# Side-chain replacements in a minibinder for a Bacteroides head-tail connector protein

The target is a head-tail connector protein from Bacteroides.

Target sequence: MSELRVVTLDELKAQMRVDFEDEDDIITLYGSAAEDAIIEGTHRTLDELKRMGYAEKNGGSQEGELFPDRLKLAILILAAHNYRNREPVASVAQNSVPYSLEVYCKPYRKLTDREV

Starting minibinder: SVDELMEELTEEFIEELENYPEFKEPIPTIRKLLKKVLRNFRPTIVGMPPPEQEIFIKRIMKRFLKLVLKKYGPDLSEEKVEKIEKEFDKFLFN

All structures and binding effects described here are computed, not measured.

## Design 1: P43E

Replacing P43 with glutamate, in the binder's second helix, is predicted to boost binding. The proline only rests against the target's N95, while the glutamate keeps that contact and hydrogen-bonds to the target's H81. Nearby, the binder's T44 gains a hydrogen bond to target N82, and its M48 settles against target A37. Proline constrains the backbone, so the benefit may come from removing it as much as from adding glutamate. This design becomes the parent, the best so far and the basis for further replacements.

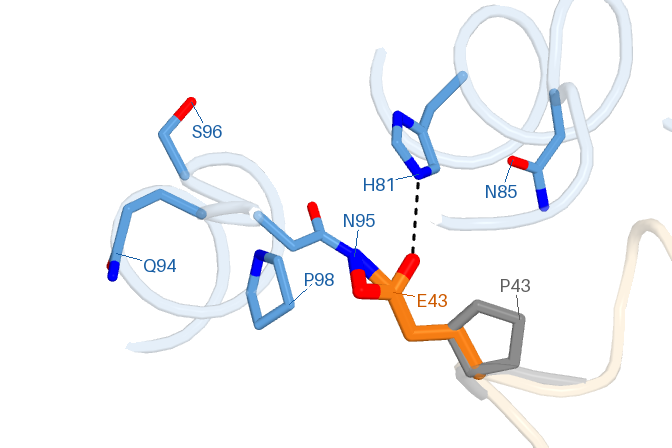
P43E near target H81, N95 and S96, with the old side chain in gray, the new one in orange and target residues in blue. Only one of the repeated predictions is pictured each time, with dashes for its possible hydrogen bonds; the discussion ignores those that don't recur across predictions.

## Design 2: N40D and R63A

Together, N40D and R63A are predicted to be harmless, though no improvement, so the parent stays. In the second helix, aspartate preserves the asparagine's hydrogen bonds to target Y30 and N85 and adds contact with the positively charged target R86. In the third helix, alanine gives up the arginine's salt bridges to target E3 and D36, and the binder's K66 loses its own bridge to E3. A gain at one position could be masking a loss at the other.

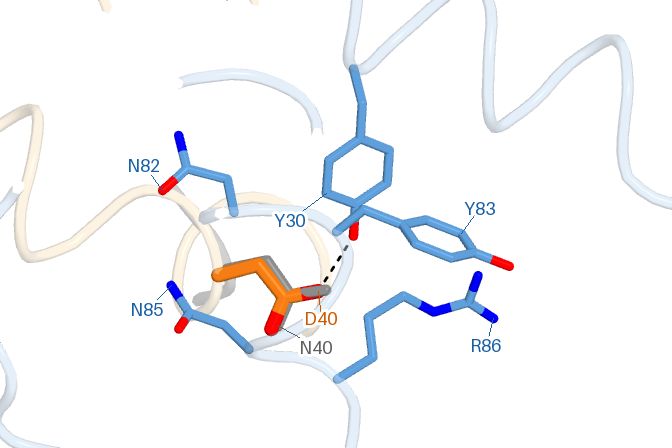
N40D beside target Y30, N85 and R86.

## Design 3: T44V and R59M

The design with T44V and R59M comes out behind in the prediction and is dropped. Valine resembles threonine in shape but has no hydroxyl, so it trades the hydrogen bond to target N82 for contact with target L78. Methionine, in the third helix, lies against target D36 but cannot reproduce the arginine's salt bridge to target E40. Either lost polar interaction could account for the decline.

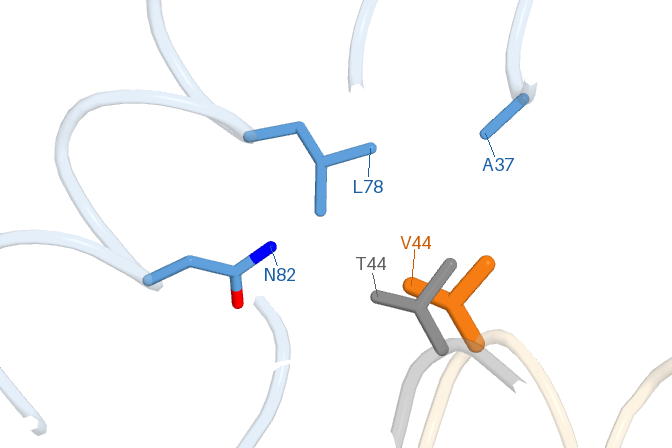
T44V among target A37, L78 and N82.

## Design 4: K36R and M48F

K36R with M48F is predicted to be helpful, and both pass into the new parent. Neither lysine nor arginine at binder position 36 holds a lasting contact with the target. In the loop after the second helix, the methionine touches only target A37, whereas phenylalanine spreads across A37, E40 and L101. The binder's E52 also gains a hydrogen bond to target H43. The broad ring is a plausible source of the gain, although the two replacements are not tested separately.

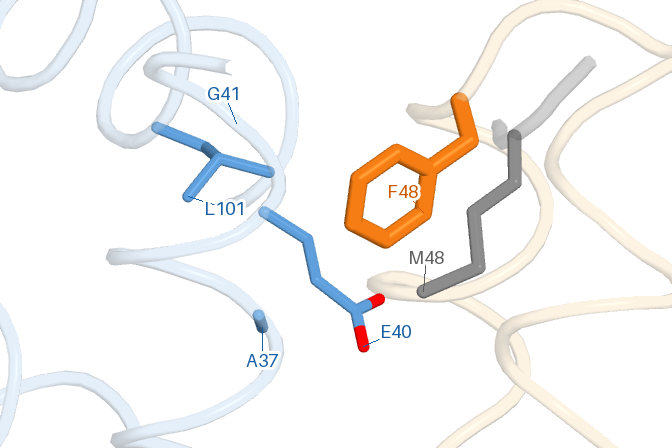
M48F with target A37, E40, G41 and L101.

## Design 5: R63A and K71R

Combining R63A with K71R is predicted to diminish binding sharply, and neither is kept. The binder's R63 lies along target L29 and S32 and pairs with D36, while alanine only grazes that surface. K71 has no regular partner, and arginine there does form a salt bridge to target D25. However, the binder's K70 loses its bridge to that same aspartate, and K66 loses its bridge to target E3. The new charge pair thus appears to substitute for an existing one.

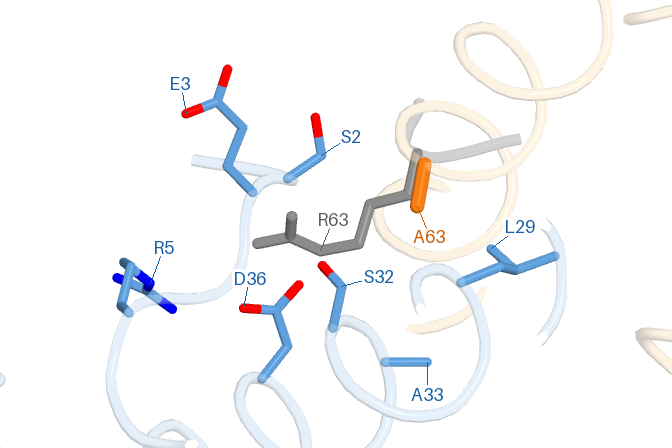
R63A facing target E3, L29, S32 and D36.

## Design 6: F48A and K66R

F48A plus K66R falls far behind the parent in the prediction. Alanine is too short to maintain any of the phenylalanine's contacts with target A37, E40 and L101. Arginine at binder position 66 still touches target E3 but no longer forms the lysine's salt bridge, a reminder that equal charge does not guarantee equal geometry. Both losses may contribute.

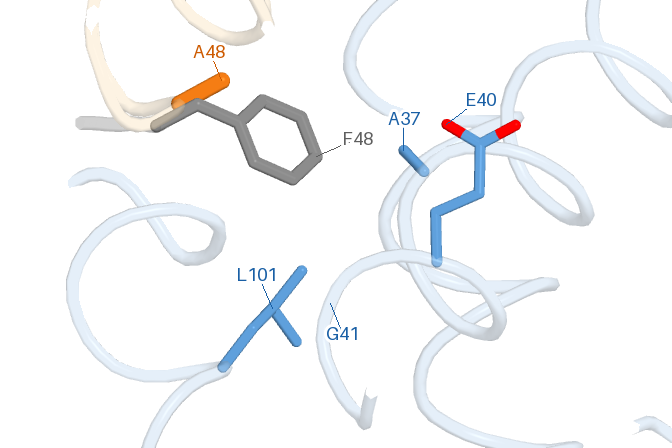
F48A opposite target A37, E40 and L101.

## Design 7: F41K and F56L

The pair F41K and F56L is predicted to be very harmful. In the parent, the binder's F41 sits against target Y30, A33 and N82, and its F56, in the third helix, covers target D36 and A37. The variant cannot be placed reliably on the target, so its contacts are unknown. Lysine would bring a charge into a largely nonpolar site, and leucine would offer less surface than the ring it replaces.

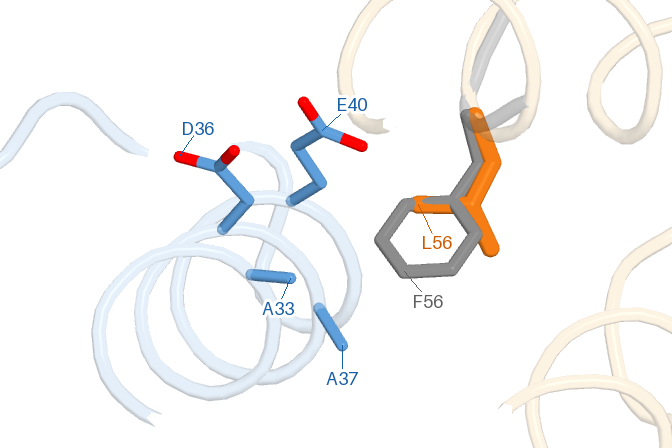
F56L near target A33, D36 and A37, with the variant overlaid on the parent's pose.

## Design 8: L67G and K70Q

Predicted binding drops steeply with L67G and K70Q. These third-helix residues share a patch in the parent, with L67 against target D25 and I26, and K70 forming a salt bridge to D25. No dependable binding arrangement emerges for the variant. Glycine removes the nonpolar side chain and tends to loosen a helix, while glutamine removes the positive charge, so this end of the interface probably loses both packing and attraction.

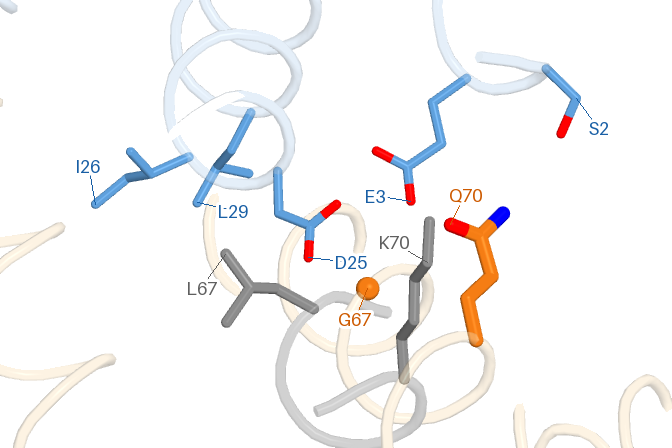
L67G and K70Q near target D25, I26 and L29.

## Design 9: R39F and N40I

With R39F and N40I, the design comes out well behind in the prediction. The parent's R39 only brushes target N85, but its N40 hydrogen-bonds to target Y30 and, through a backbone contact, to N85. The variant's position on the target is uncertain. Isoleucine has no polar group to offer the tyrosine hydroxyl, which makes it a reasonable suspect, though the phenylalanine may share responsibility.

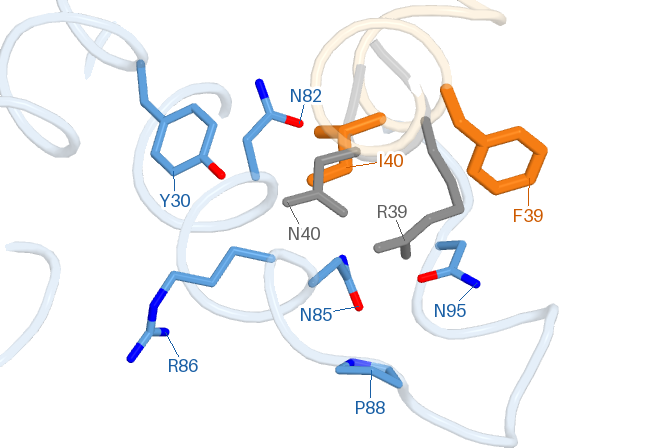
R39F and N40I beside target Y30, N82, N85 and R86.

## Design 10: F56L and R59I

A large loss of binding is predicted for F56L with R59I. In the parent, these residues sit one helical turn apart, the ring over target D36 and A37 and the arginine paired with target E40. The modelled complex is too uncertain to show new contacts. Presumably, two smaller aliphatic side chains cover this stretch of target helix less well and leave its glutamate without a positive partner.

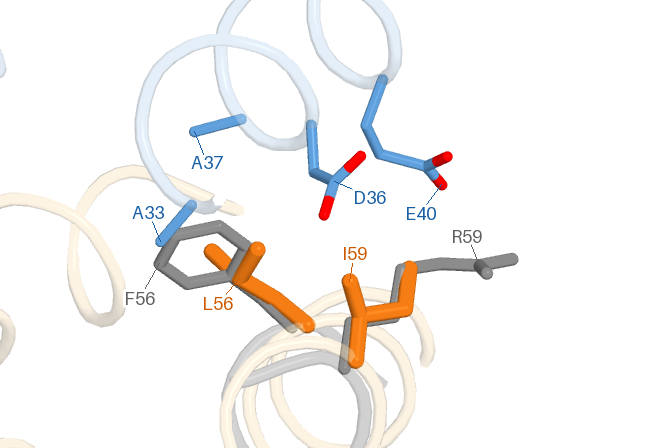
F56L and R59I along target A33, D36, A37 and E40.

## Design 11: E43W and T44H

Introducing E43W and T44H is predicted to be strongly harmful. Tryptophan contacts target Q94 and V97, and histidine contacts target A37, L78 and V97, but the original hydrogen bonds to target H81 and N82 disappear. The binder's F48 also leaves target A37, and its N40 shifts from target N85 toward N82. The bulky newcomers seem to find contacts at their neighbors' expense.

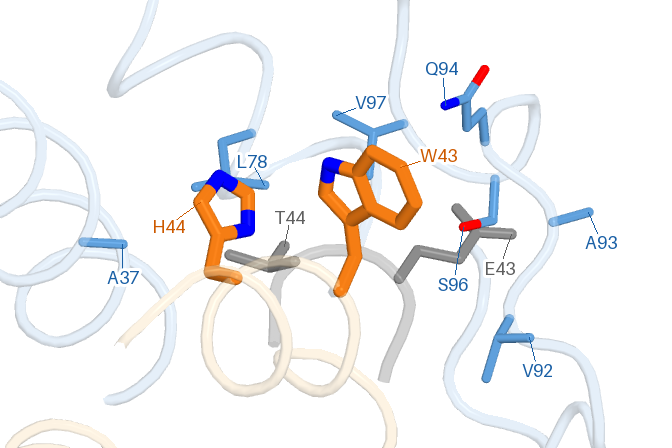
E43W and T44H among target A37, L78, Q94 and V97.

## Design 12: N40E and L67A

N40E alongside L67A is predicted to diminish binding greatly, and the variant has no well-defined placement on the target. Glutamate carries the same charge as the aspartate tolerated in design 2, but its extra length may spoil the hydrogen bond to target Y30. Alanine suits a helix, yet probably cannot cover target D25 and I26 as leucine does. The two effects cannot be separated here.

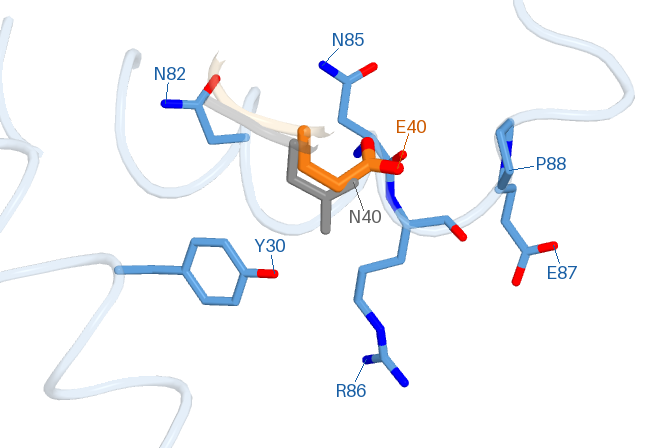
N40E near target Y30, N85 and R86, with the variant superimposed on the parent's pose.

## Design 13: F48R and K66A

The prediction puts F48R with K66A far behind the parent. Arginine in the binder's loop forms a salt bridge to target E40 but abandons the ring's contacts with target A37 and L101. Alanine at position 66 loses touch with target E3. As in design 6, both positions change together, so the result shows only that the new charge pair does not make up for the combined losses.

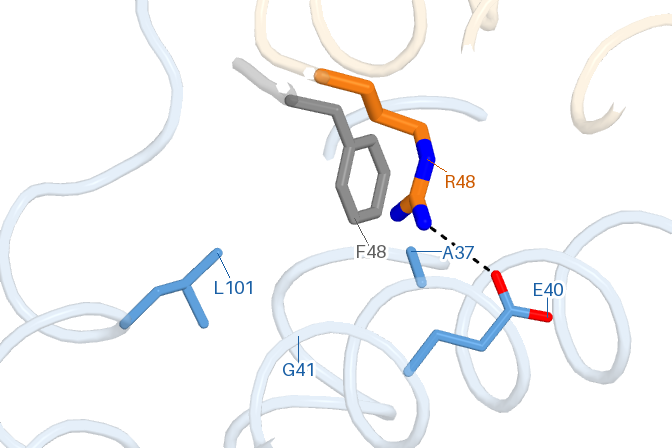
F48R with target A37, E40 and L101.

## Design 14: R63A

On its own, R63A is predicted to be very harmful. The salt bridge to target D36 and the close fit against L29 and S32 give way to a faint contact with L29. Arginine evidently earns its place despite the positive target R5 nearby, and its loss could by itself explain design 5. Design 2 tolerates the same replacement, perhaps because of N40D or its earlier parent, but the contacts do not settle why.

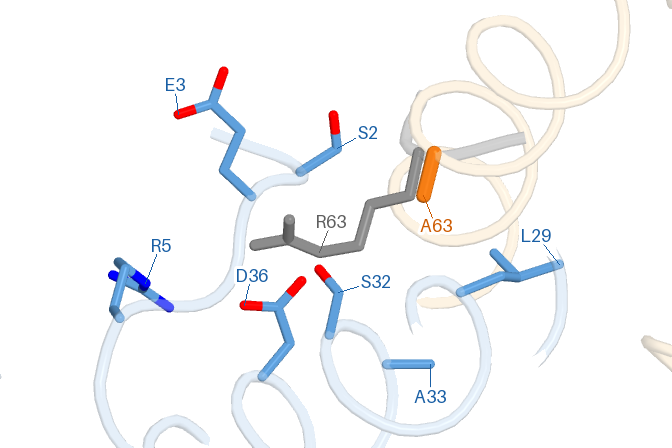
R63A near target R5, L29, S32 and D36.

## Design 15: R59A

The single replacement R59A is predicted to cut binding substantially. The arginine lies against target E40 and forms a salt bridge with it, whereas alanine just skims target D36. The binder's E52 also loses its hydrogen bond to target H43, and its K66 loses the bridge to target E3. This isolates the value of R59 and suggests that it helps seat the third helix.

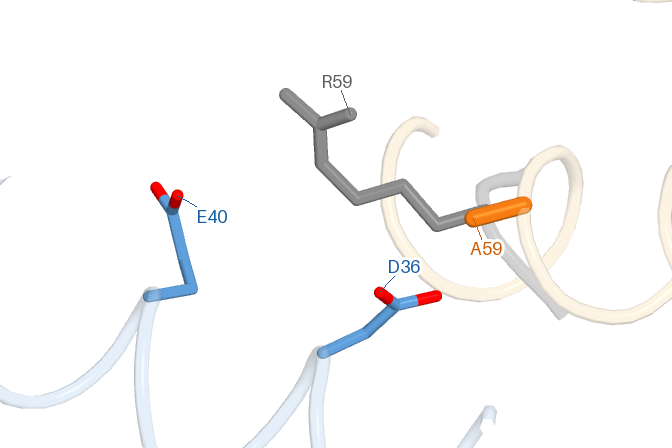
R59A opposite target D36 and E40.

## Design 16: N40Y and R59E

N40Y and R59E together come out far behind in the prediction, with no trustworthy model of the complex. Tyrosine may be too large for the space the asparagine occupies between target Y30 and N85. Glutamate at binder position 59 would face the target's E40, turning attraction into repulsion. Given design 15, losing the arginine could be enough, so little can be concluded about the tyrosine.

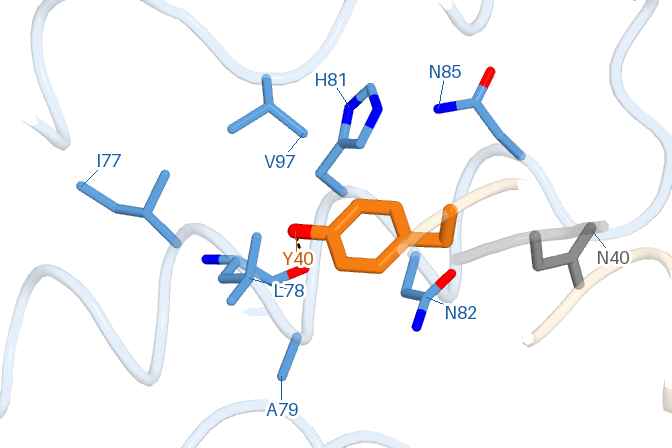
N40Y near target L78, H81, N82 and N85.

## Design 17: F56I and R63T

F56I paired with R63T is predicted to do considerable harm. Isoleucine contacts target E40 instead of the D36 and A37 surface under the original ring. Threonine touches target L29 and hydrogen-bonds to S32, but cannot form the salt bridge to D36. The binder's K66 again loses its bridge to target E3. Shorter, branched side chains appear to be poor substitutes along this face.

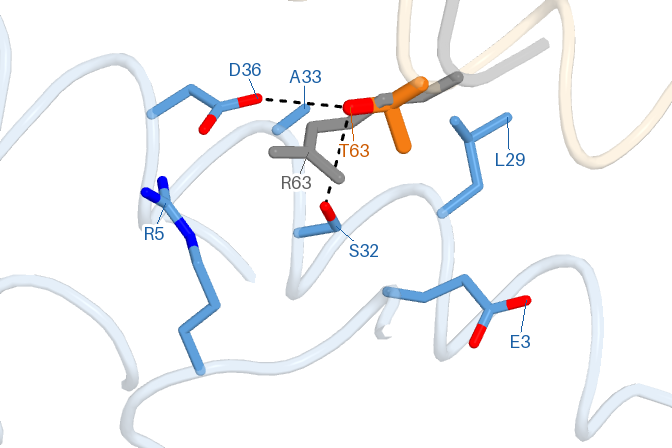
R63T beside target L29, S32 and D36.

## Design 18: F41W and E43G

F41W with E43G is predicted to boost binding, and this design becomes the parent. Tryptophan retains the phenylalanine's contacts with target Y30, A33 and N82 and extends to A34 and L78, suggesting a fuller fit between the target's helices. Glycine gives up the hydrogen bond to target H81 and only lightly meets S96, so that bond is dispensable here. The gain comes even though the binder's E52 leaves target H43 and approaches the like-charged E40. The larger ring is an appealing explanation, but glycine's flexibility could also help.

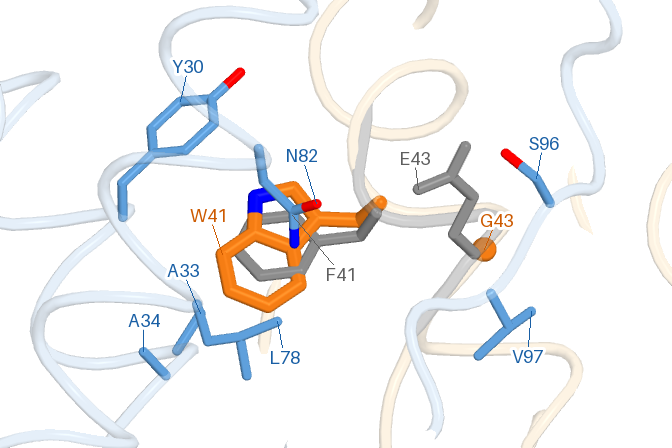
F41W and E43G with target Y30, A33, A34, L78, N82 and S96.

## Design 19: W41F and R63A

The design carrying W41F and R63A comes out far behind in the prediction and is not retained. Returning to phenylalanine forfeits the contacts with target A34 and L78. Alanine removes the salt bridges to target E3 and D36 and the hydrogen bond to S32. Because R63A alone is already costly in design 14, this comparison does not reveal how much the tryptophan contributes.

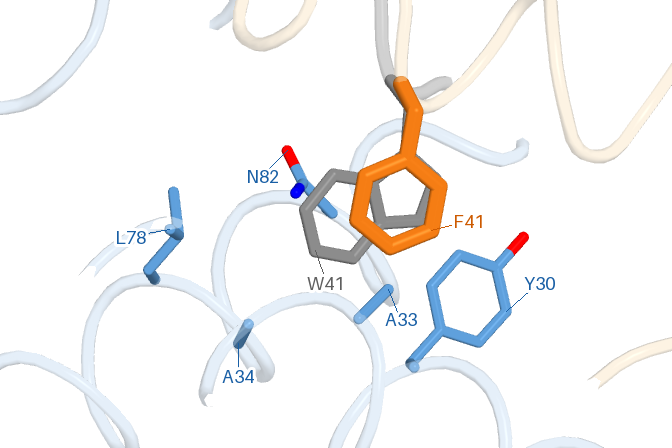
W41F among target Y30, A33, A34, L78 and N82.

## What the predictions favor for this target

The best design overall is design 18, which comes out far ahead of the start in the prediction and has a confidently modelled interface. It differs from the starting binder by K36R, F41W, P43G and M48F.

Final minibinder: SVDELMEELTEEFIEELENYPEFKEPIPTIRKLLKRVLRNWRGTIVGFPPPEQEIFIKRIMKRFLKLVLKKYGPDLSEEKVEKIEKEFDKFLFN

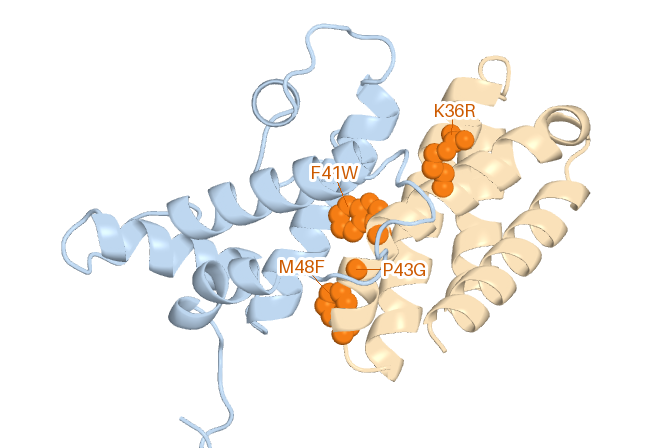
The whole final complex, with the target in pale blue, the binder in pale orange and side chains that differ from the start as orange spheres.

The predictions favor aromatic side chains over the target's small helical alanines. The binder's W41 fits among target Y30, A33, A34, L78 and N82, its F48 rests on A37, and its F56 covers A33, D36 and A37. Farther along, the binder's V37 and L67 supply nonpolar contact with target L29 and I26, respectively.

They also favor long, positive side chains on the third helix, facing the target's acidic residues. R59 pairs with target E40, R63 with E3 and D36, K66 with E3, and K70 with D25. The evidence is firmest for R59 and R63, each tested alone, while most other preferences are inferred from paired replacements.

On the second helix, compact polar residues are preferred: asparagine, or possibly aspartate, at position 40 for target Y30, and threonine at 44 for target N82. Position 43 can carry glutamate or glycine.

The changes to avoid are shrinking the aromatic residues or L67, removing the third helix's positive charges, and crowding positions 40, 43 and 44 with larger side chains. In these predictions, a new contact seldom pays off when it displaces an established one.